The binder covered a patch of strands and loops on the Mut7-C RNAse domain-containing protein from Thermofilaceae. On one side lay loops rich in cysteine and glycine, and on the other a largely hydrophobic surface where strands met a helix.

Target sequence: MEVVVDGMLGKLARWLRLVGVRALYYSGADDREIETLLEQKPGLLFLTRDKALQRHLSRRGFKALLVPEGREEDVLAHVFQRLGVEPIFRPERALCSICGSPLARASREDVAGLVPARVLDAYSEFYVCTGCGQVYWLGTHIREIEKTLEKVRCIVYGKALC

Starting minibinder, 70 residues: QRRYSPEEVREIIRRIRRARAALRANGLDPDGPAALYLWFEQNGAPEDPEEFVRLVREAERRGHYFIVNQ

Co-folded model of the target and the binder:
């Protein structure tokens, strides 16, 4: 699945990439540029908080989703449900937060010289962006990501032990 | 989803390193808006790093929808 995310929704774009959605992050000020992109990629969904823009694009026959205001977990639950995307972080399915390309699992040896020695010593699992080459590892911030996604799953699925 | 063998991973890394080096050698920023757009559209570096330089220059010349690094 591939979507375009309005520049005011950059945090949403990162979440989408984390759960494996190809999100093109658009930060242009010109609505005509977004229309050109949508014309070139028929069926691409545009996510925006701009109600007037969403209505305009919909009238032109483009797919546009209005992203609600609210708590992060509620917004993510709404969007993931509308996209049919599981709110689950799987490193092997996650996309690069910088460029949106797939990640490949890499050995410590493969990424030696690409990460600080401290990181190379502390972690054994690495992922390299197959697009831009950014290296990732499962650092301490993964816990906060998993906590947020647990809350999102509770909203979407209604599990008692969230 | 797609799994990569160890040899495929090493080849991906080699291609990216060469493409980034080729961009810098041609006065282009591997982390600039045009390059970031092309990394996304191409899903990686081609075997020929000069082909990537050409694509990035073309994207800069024509304008693009861009990606702003977060």
């Amino acid at each position: 699945m591939e979507v375009v995310v309005d520049g005011m929704l950059g945090k949403l774009a990162r979440w989408l990439r984390l759960v494996g959605v190809r999100a093109l992050y658009y930060s242009g000020a010109d609505d005509r540029e977004i229309e050109t992109l949508l014309e070139q990629k028929p069926g691409l969904l545009f996510l925006t908080r701009d109600k007037a823009l969403q209505r305009h694009l919909s009238r032109r026959g483009f797919k546009a989703l209005l992203v609600p205001e609210g708590r992060e977990e509620d917004v993510l639950a709404h969007v993931f449900q509308r996209l049919g995307v599981e709110p689950i972080f799987r490193p092997e399915r996650a996309l690069c937060s910088i460029c949106g390309s797939p990640l490949a699992r890499a050995s410590r040896e493969d990424v030696a010289g690409l990460v600080p020695a401290r990181v190379l010593d502390a972690y054994s699992e690495f992922y390299v962006c197959t697009g831009c080459g950014q290296v990732y590892w499962l650092g301490t911030h993964i816990r906060e990501i998993e906590k947020t996604l647990e809350k999102v799953r509770c909203i979407v699925y209604g599990k008692a032990l969230c | 989803q797609r799994r990569y063998s160890p040899e495929e991973v090493r080849e991906i890394i080699r291609r990216i390193r060469r493409a980034r080096a080729a961009l810098r050698a041609n006065g282009l920023d591997p982390d600039g808006p045009a390059a970031l757009y092309l990394w996304f559209e191409q899903n990686g570096a081609p075997e020929d790093p000069e082909e990537f330089v050409r694509l990035v220059r073309e994207a800069e010349r024509r304008g693009h929808y861009f990606i702003v690094n977060q």

The binder's first helix lay against target T130 to G133, its second reached target C99 and the strand from R22 to L24, and its C-terminal loop covered target Y25 and Y26. All structures and outcomes here were computed predictions, and none came from an assay. Each trial modified the best design so far, the incumbent, and was compared with it.

Trial 1 combined R20L in helix 1 with E41N in helix 2. R20 had hydrogen-bonded to the backbone of target C132, while E41 had formed a salt bridge with target K41, near the like-charged target E2. The variant scored below the starting design. It could not be placed reliably on the target; losing those polar links may have mattered, but neither replacement was isolated.

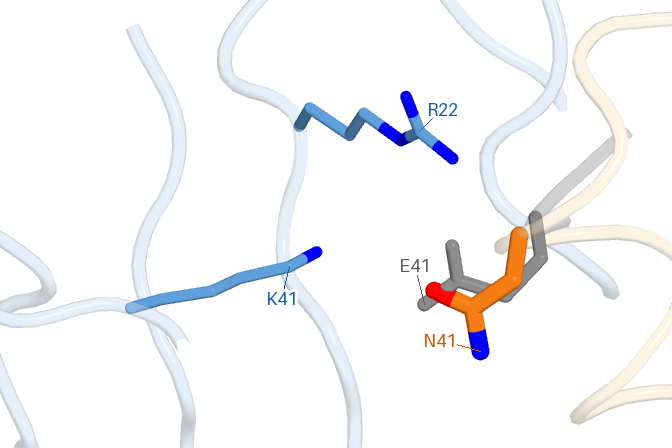
E41N near target R22 and K41, with the old side chain gray, the new one orange and target residues blue. The close-ups each come from a single predicted structure, whose polar contacts are dashed; the description keeps to bonds found in a majority of the models.

Trial 2 made W39I in helix 2, where tryptophan had rested against target C99, G131 and C132 and formed a backbone hydrogen bond with target S101. Predicted affinity increased greatly, and this became the incumbent. Isoleucine kept only target C99 and G131, and binder R20 lost its hydrogen bond. A compact, branched side chain probably fitted between these loops better than the bulky indole.

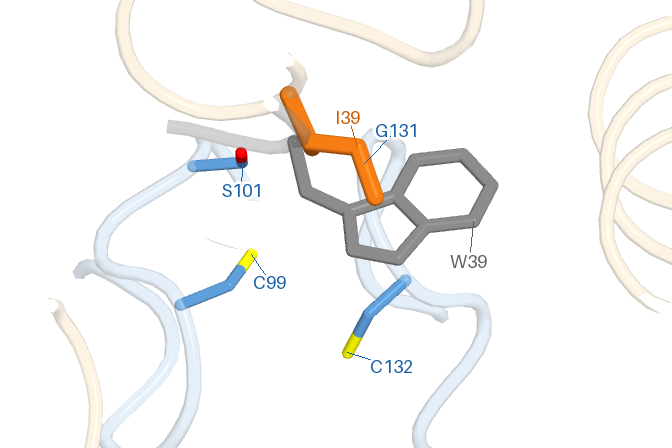
W39I among target C99, S101, G131 and C132.

Trial 3 paired E41N, at the salt bridge to target K41, with N43D, at a loop residue hydrogen-bonded to target R22. The calculation strongly disfavored the pair. D43 formed a salt bridge with target R22, but N41 only grazed target K41, and binder I16 and F40 lost some packing. The new charge pair apparently could not offset these losses.

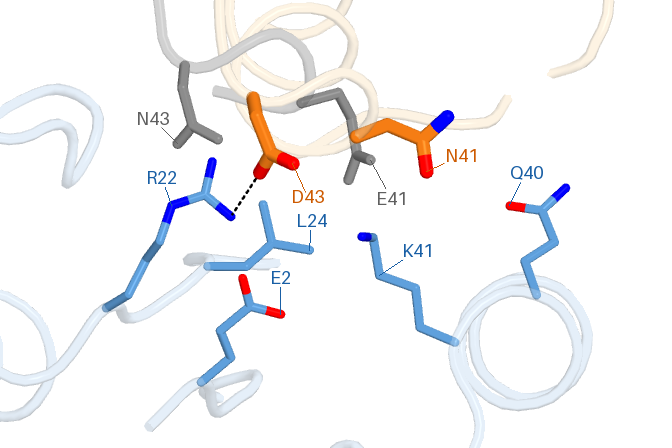
N43D and E41N with target E2, R22 and K41.

In trial 4, Y65F removed the hydroxyl from a loop tyrosine lying against target L37. The result was inferior by the score. Phenylalanine added target Y26 and E33, while binder I67 lost its packing with target Y25 and binder N69 left target I98. Better local contact may have come at the expense of the remaining tail.

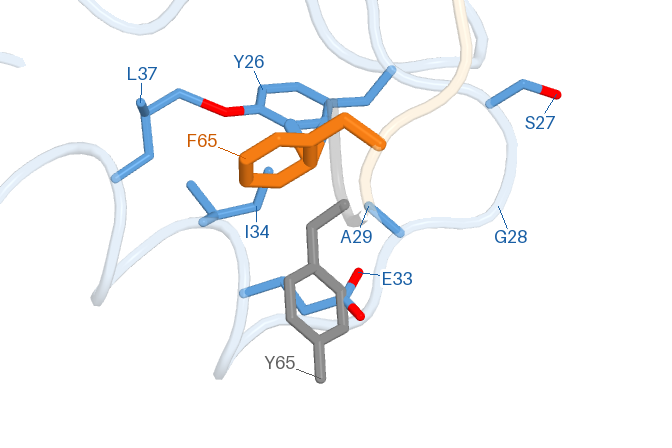
Y65F beside target Y26, E33 and L37.

Trial 5 introduced Q42N in helix 2 and H64T in the C-terminal loop, where neither original residue had consistently touched the target. The variant scored far above the incumbent, and both replacements were kept. Neither new residue made steady contact, although binder F66 now reached target L44. An indirect effect on the loop's shape was possible, but the contacts did not explain so large a gain.

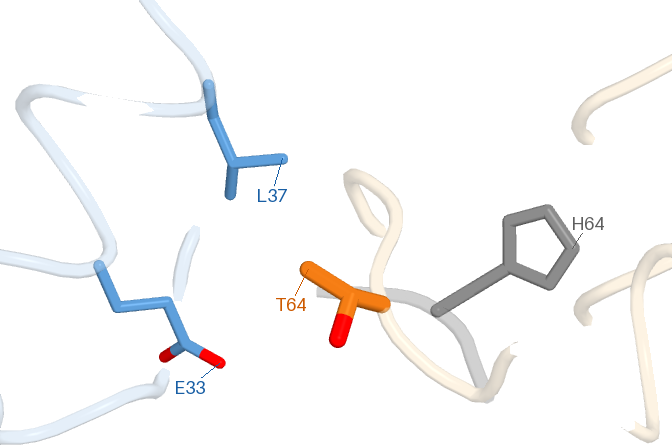
H64T with target E33 and L37.

Trial 6 joined V9R to F66I. V9 in helix 1 had touched target A106 and D110, and loop residue F66 had nestled among target V4, L24, Y26, L37, K41 and L44. Predicted affinity decreased sharply. No dependable pose emerged, and either the long, charged arginine or the loss of the ring could have been responsible.

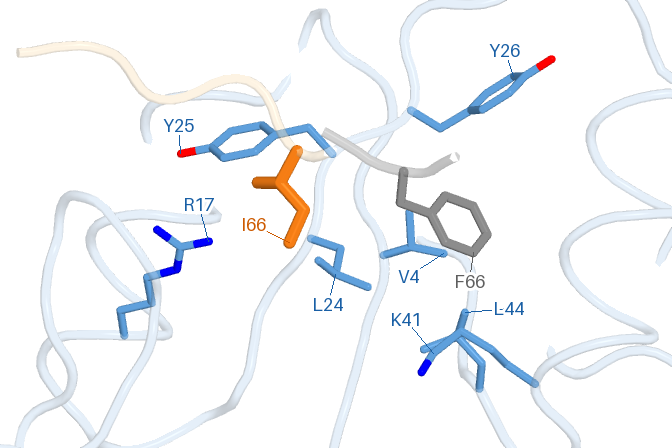
F66I, laid onto the earlier design's pose, near target V4, L24, Y26 and L44.

Trial 7 made F40M and N69M. F40 in helix 2 had covered target E2, R22, A23, L24 and G100, with a backbone hydrogen bond to R22, while loop residue N69 had touched target I98. The pair was predicted to impair binding severely. The complex was too uncertain to assign contacts or separate the effects.

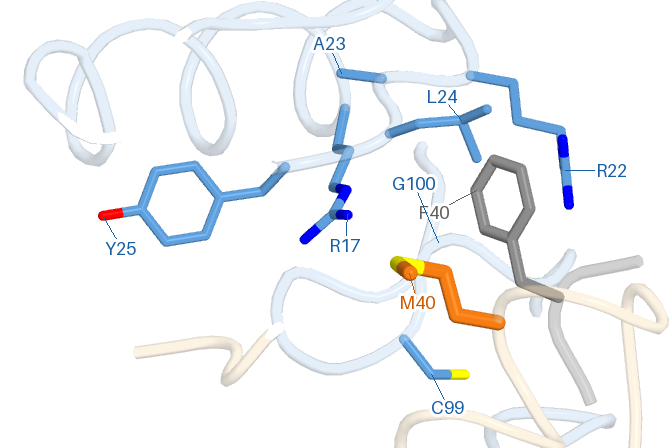
F40M with target R22, A23, L24 and G100.

Trial 8 changed only the ring seated between the target's strands and helix, through F66M. It scored far below the incumbent. Methionine retained target L24, Y26 and L37 but lost V4, K41 and L44, and binder I67 lost its backbone pairing and packing with target Y25. The rigid ring probably both filled this hydrophobic site and positioned the adjacent backbone.

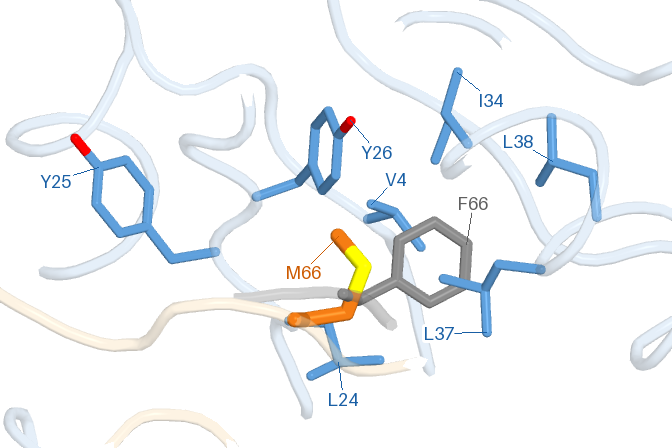
F66M among target V4, L24, Y25, Y26 and L37.

Trial 9 combined I13G, at a helix 1 residue touching target D110 and V128, with F40M, at the ring over target R22 to L24. This variant was heavily disfavored by the calculation and had no trustworthy pose. Glycine removed a side chain and may have loosened the helix, but its effect could not be separated from the methionine's.

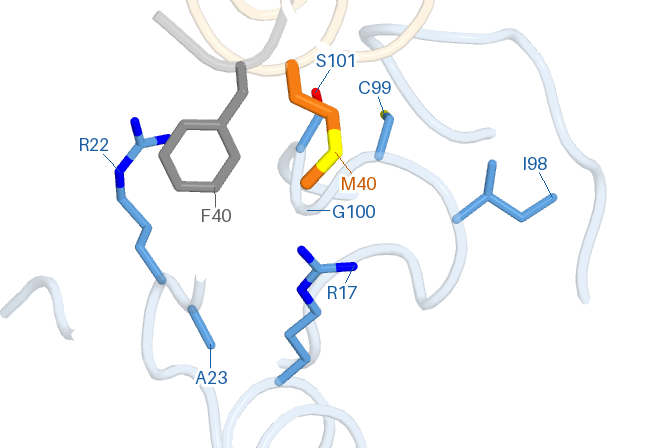
F40M, laid onto the earlier design's pose, near target R22, A23, C99 and G100.

Trial 10, F66Y, added a hydroxyl to the ring lying among target V4, L24, L44 and their neighbors. Predicted affinity decreased. Like methionine, tyrosine held only target L24, Y26 and L37, though the penalty was smaller. Keeping the ring likely helped, while the hydroxyl may have been awkward to bury.

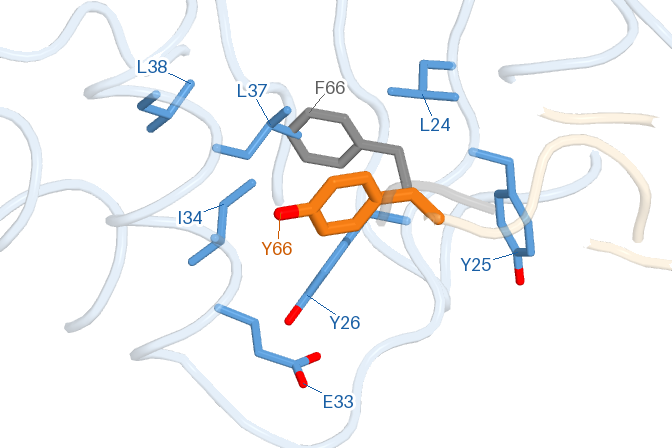
F66Y beside target L24, Y26, I34 and L37.

Trial 11 used I39A to shorten the side chain against target C99 and G131. The variant was far inferior by the score. Alanine kept only target G131, and despite new contacts elsewhere, binder I16 lost target G131 and C132. Together with trial 2, this suggested an optimum size between alanine and tryptophan.

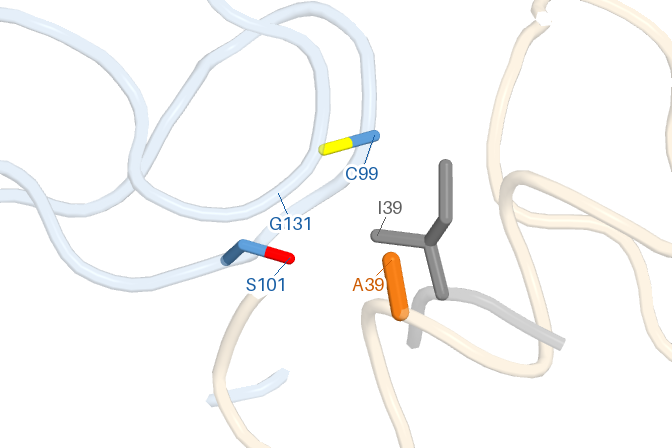
I39A with target C99, S101 and G131.

Trial 12 placed I16Y and R20W in helix 1. I16 had lain along target T130 to G133, whereas R20 had only brushed target C132. Predicted affinity decreased steeply, and the binder's placement became uncertain. Large aromatic groups a helical turn apart may have crowded this loop, though either could have been enough.

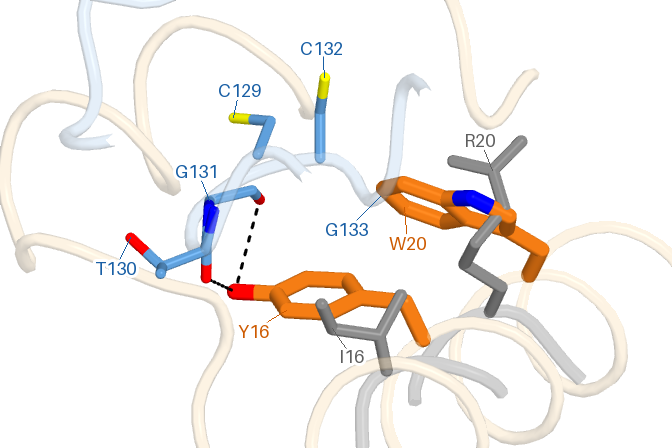
I16Y and R20W along target C129 to G133.

Trial 13 made F40M alone, replacing the ring that spanned target R22 to L24 and G100. The calculation strongly disfavored it. Again no reliable pose was found, so this replacement could by itself have accounted for trials 7 and 9. A flexible thioether was presumably a poor substitute for a flat ring against the strand.

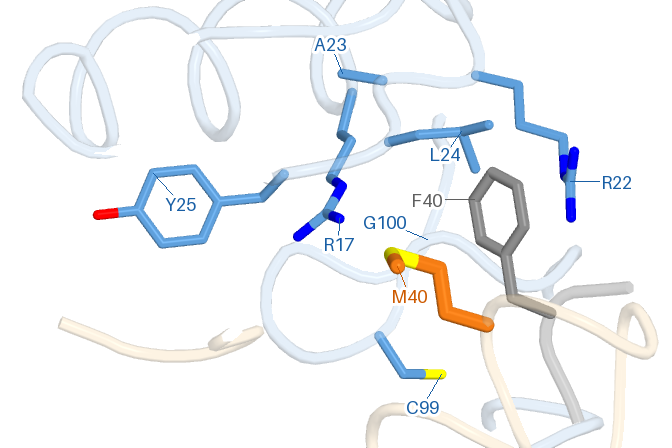
F40M near target R22, A23, L24 and G100.

Trial 14 coupled R20P, at the marginal contact with target C132, with I39L, at the contact with target C99 and G131. It scored far below the incumbent. Proline had no steady partner, while leucine traded target C99 for C132 and made a backbone hydrogen bond to target S101. Binder I16 also lost packing. Proline may have distorted helix 1, so leucine could not be judged separately.

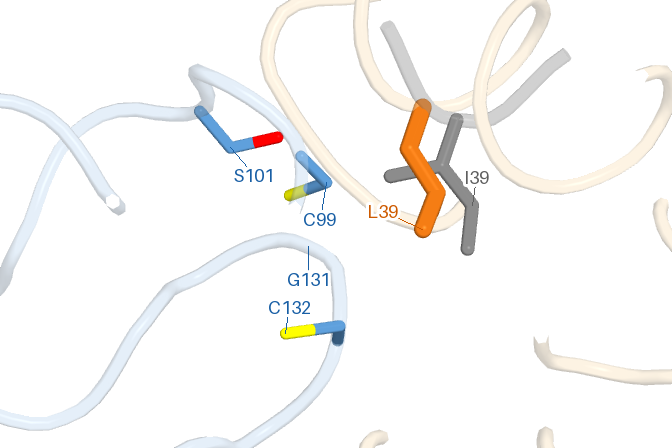
I39L among target C99, S101, G131 and C132.

Trial 15 made R2Y in the N-terminal loop and L55Q in helix 3, both at positions without lasting target contact. The pair was predicted to improve binding and was carried forward. Y2 lay against target R105 and hydrogen-bonded to it, while Q55 stayed out of contact. The new link, or removal of a positive charge near that arginine, may have helped, but a contribution from L55Q could not be excluded.

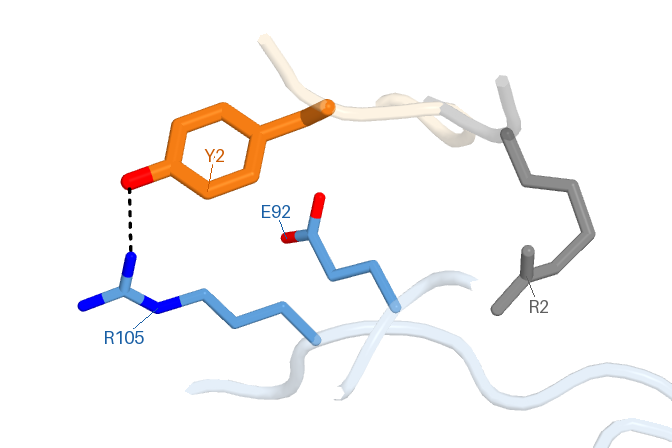
R2Y near target E92 and R105, with the old binder laid onto the new pose.

In trial 16, F40Y added a hydroxyl to the ring touching target E2, R22 to L24 and G100. The variant scored about level with the incumbent and was not adopted. Tyrosine preserved the strand contacts and gained a hydrogen bond to target E2, but lost target G100. This site apparently tolerated a hydroxyl because a polar partner was available.

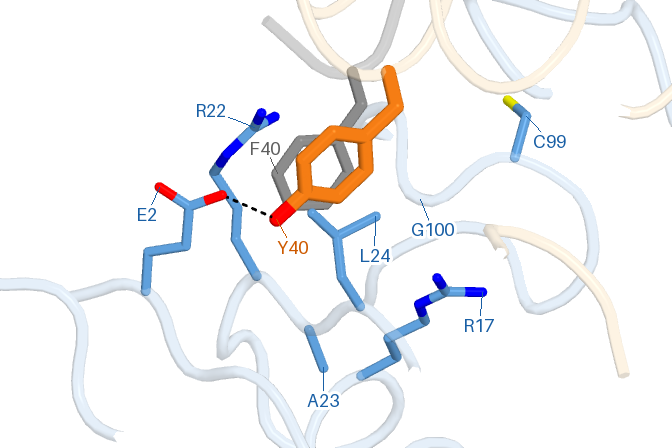
F40Y with target E2, R22, A23, L24 and G100.

Trial 17 applied Y2N to the tyrosine that had packed and hydrogen-bonded with target R105. It was superior by the score and became the incumbent. Asparagine still touched that arginine but now hydrogen-bonded to its backbone, suggesting that a short polar group suited the strand. Elsewhere, binder F66 regained target Y26 and binder A45 met target G131.

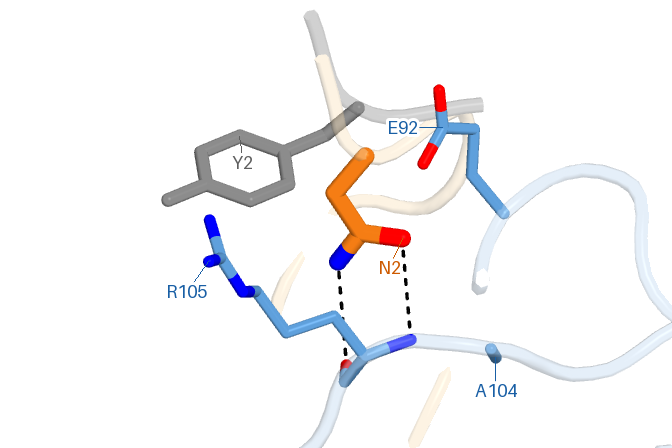
Y2N beside target E92, A104 and R105.

The best design overall came from trial 17 and carried R2N, W39I, Q42N, L55Q and H64T. It scored far above the start, and its interface was predicted with confidence.

Final sequence: QNRYSPEEVREIIRRIRRARAALRANGLDPDGPAALYLIFENNGAPEDPEEFVRQVREAERRGTYFIVNQ

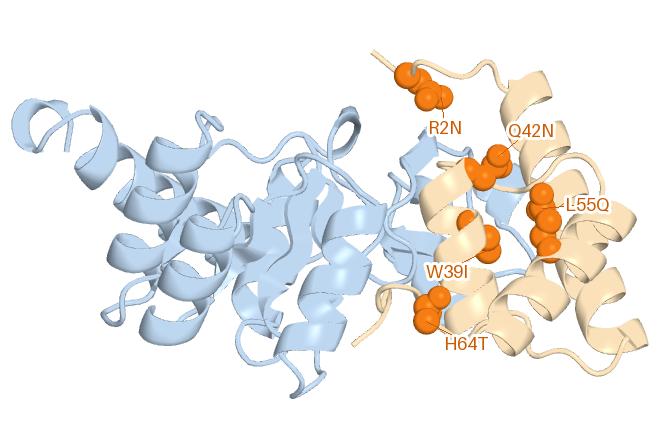
The final complex, with the target pale blue, the binder pale orange and side chains that differ from the start as orange spheres.

Against this target, the predictions favored aromatic anchors at binder positions 40 and 66. Position 40, over target R22 to L24, accepted phenylalanine or tyrosine. Position 66, in the hydrophobic site around target V4, L24 and L37, preferred phenylalanine, with neighboring binder I67 pairing its backbone with target Y25. Methionine was strongly disfavored at both anchors.

At the cysteine-rich loops, the predictions favored isoleucine over tryptophan or alanine at binder position 39, alongside the retained I16. Around the rim, the favored design had asparagine at position 2 for the backbone of target R105, kept Y65, and kept E41 and N43 facing target K41 and R22. N42 and T64 were supported only as a pair. Less certainly, because each came with another replacement, the predictions argued against putting glycine, proline or bulky aromatics into the contact face of helix 1, and against giving up the salt bridge from binder E41.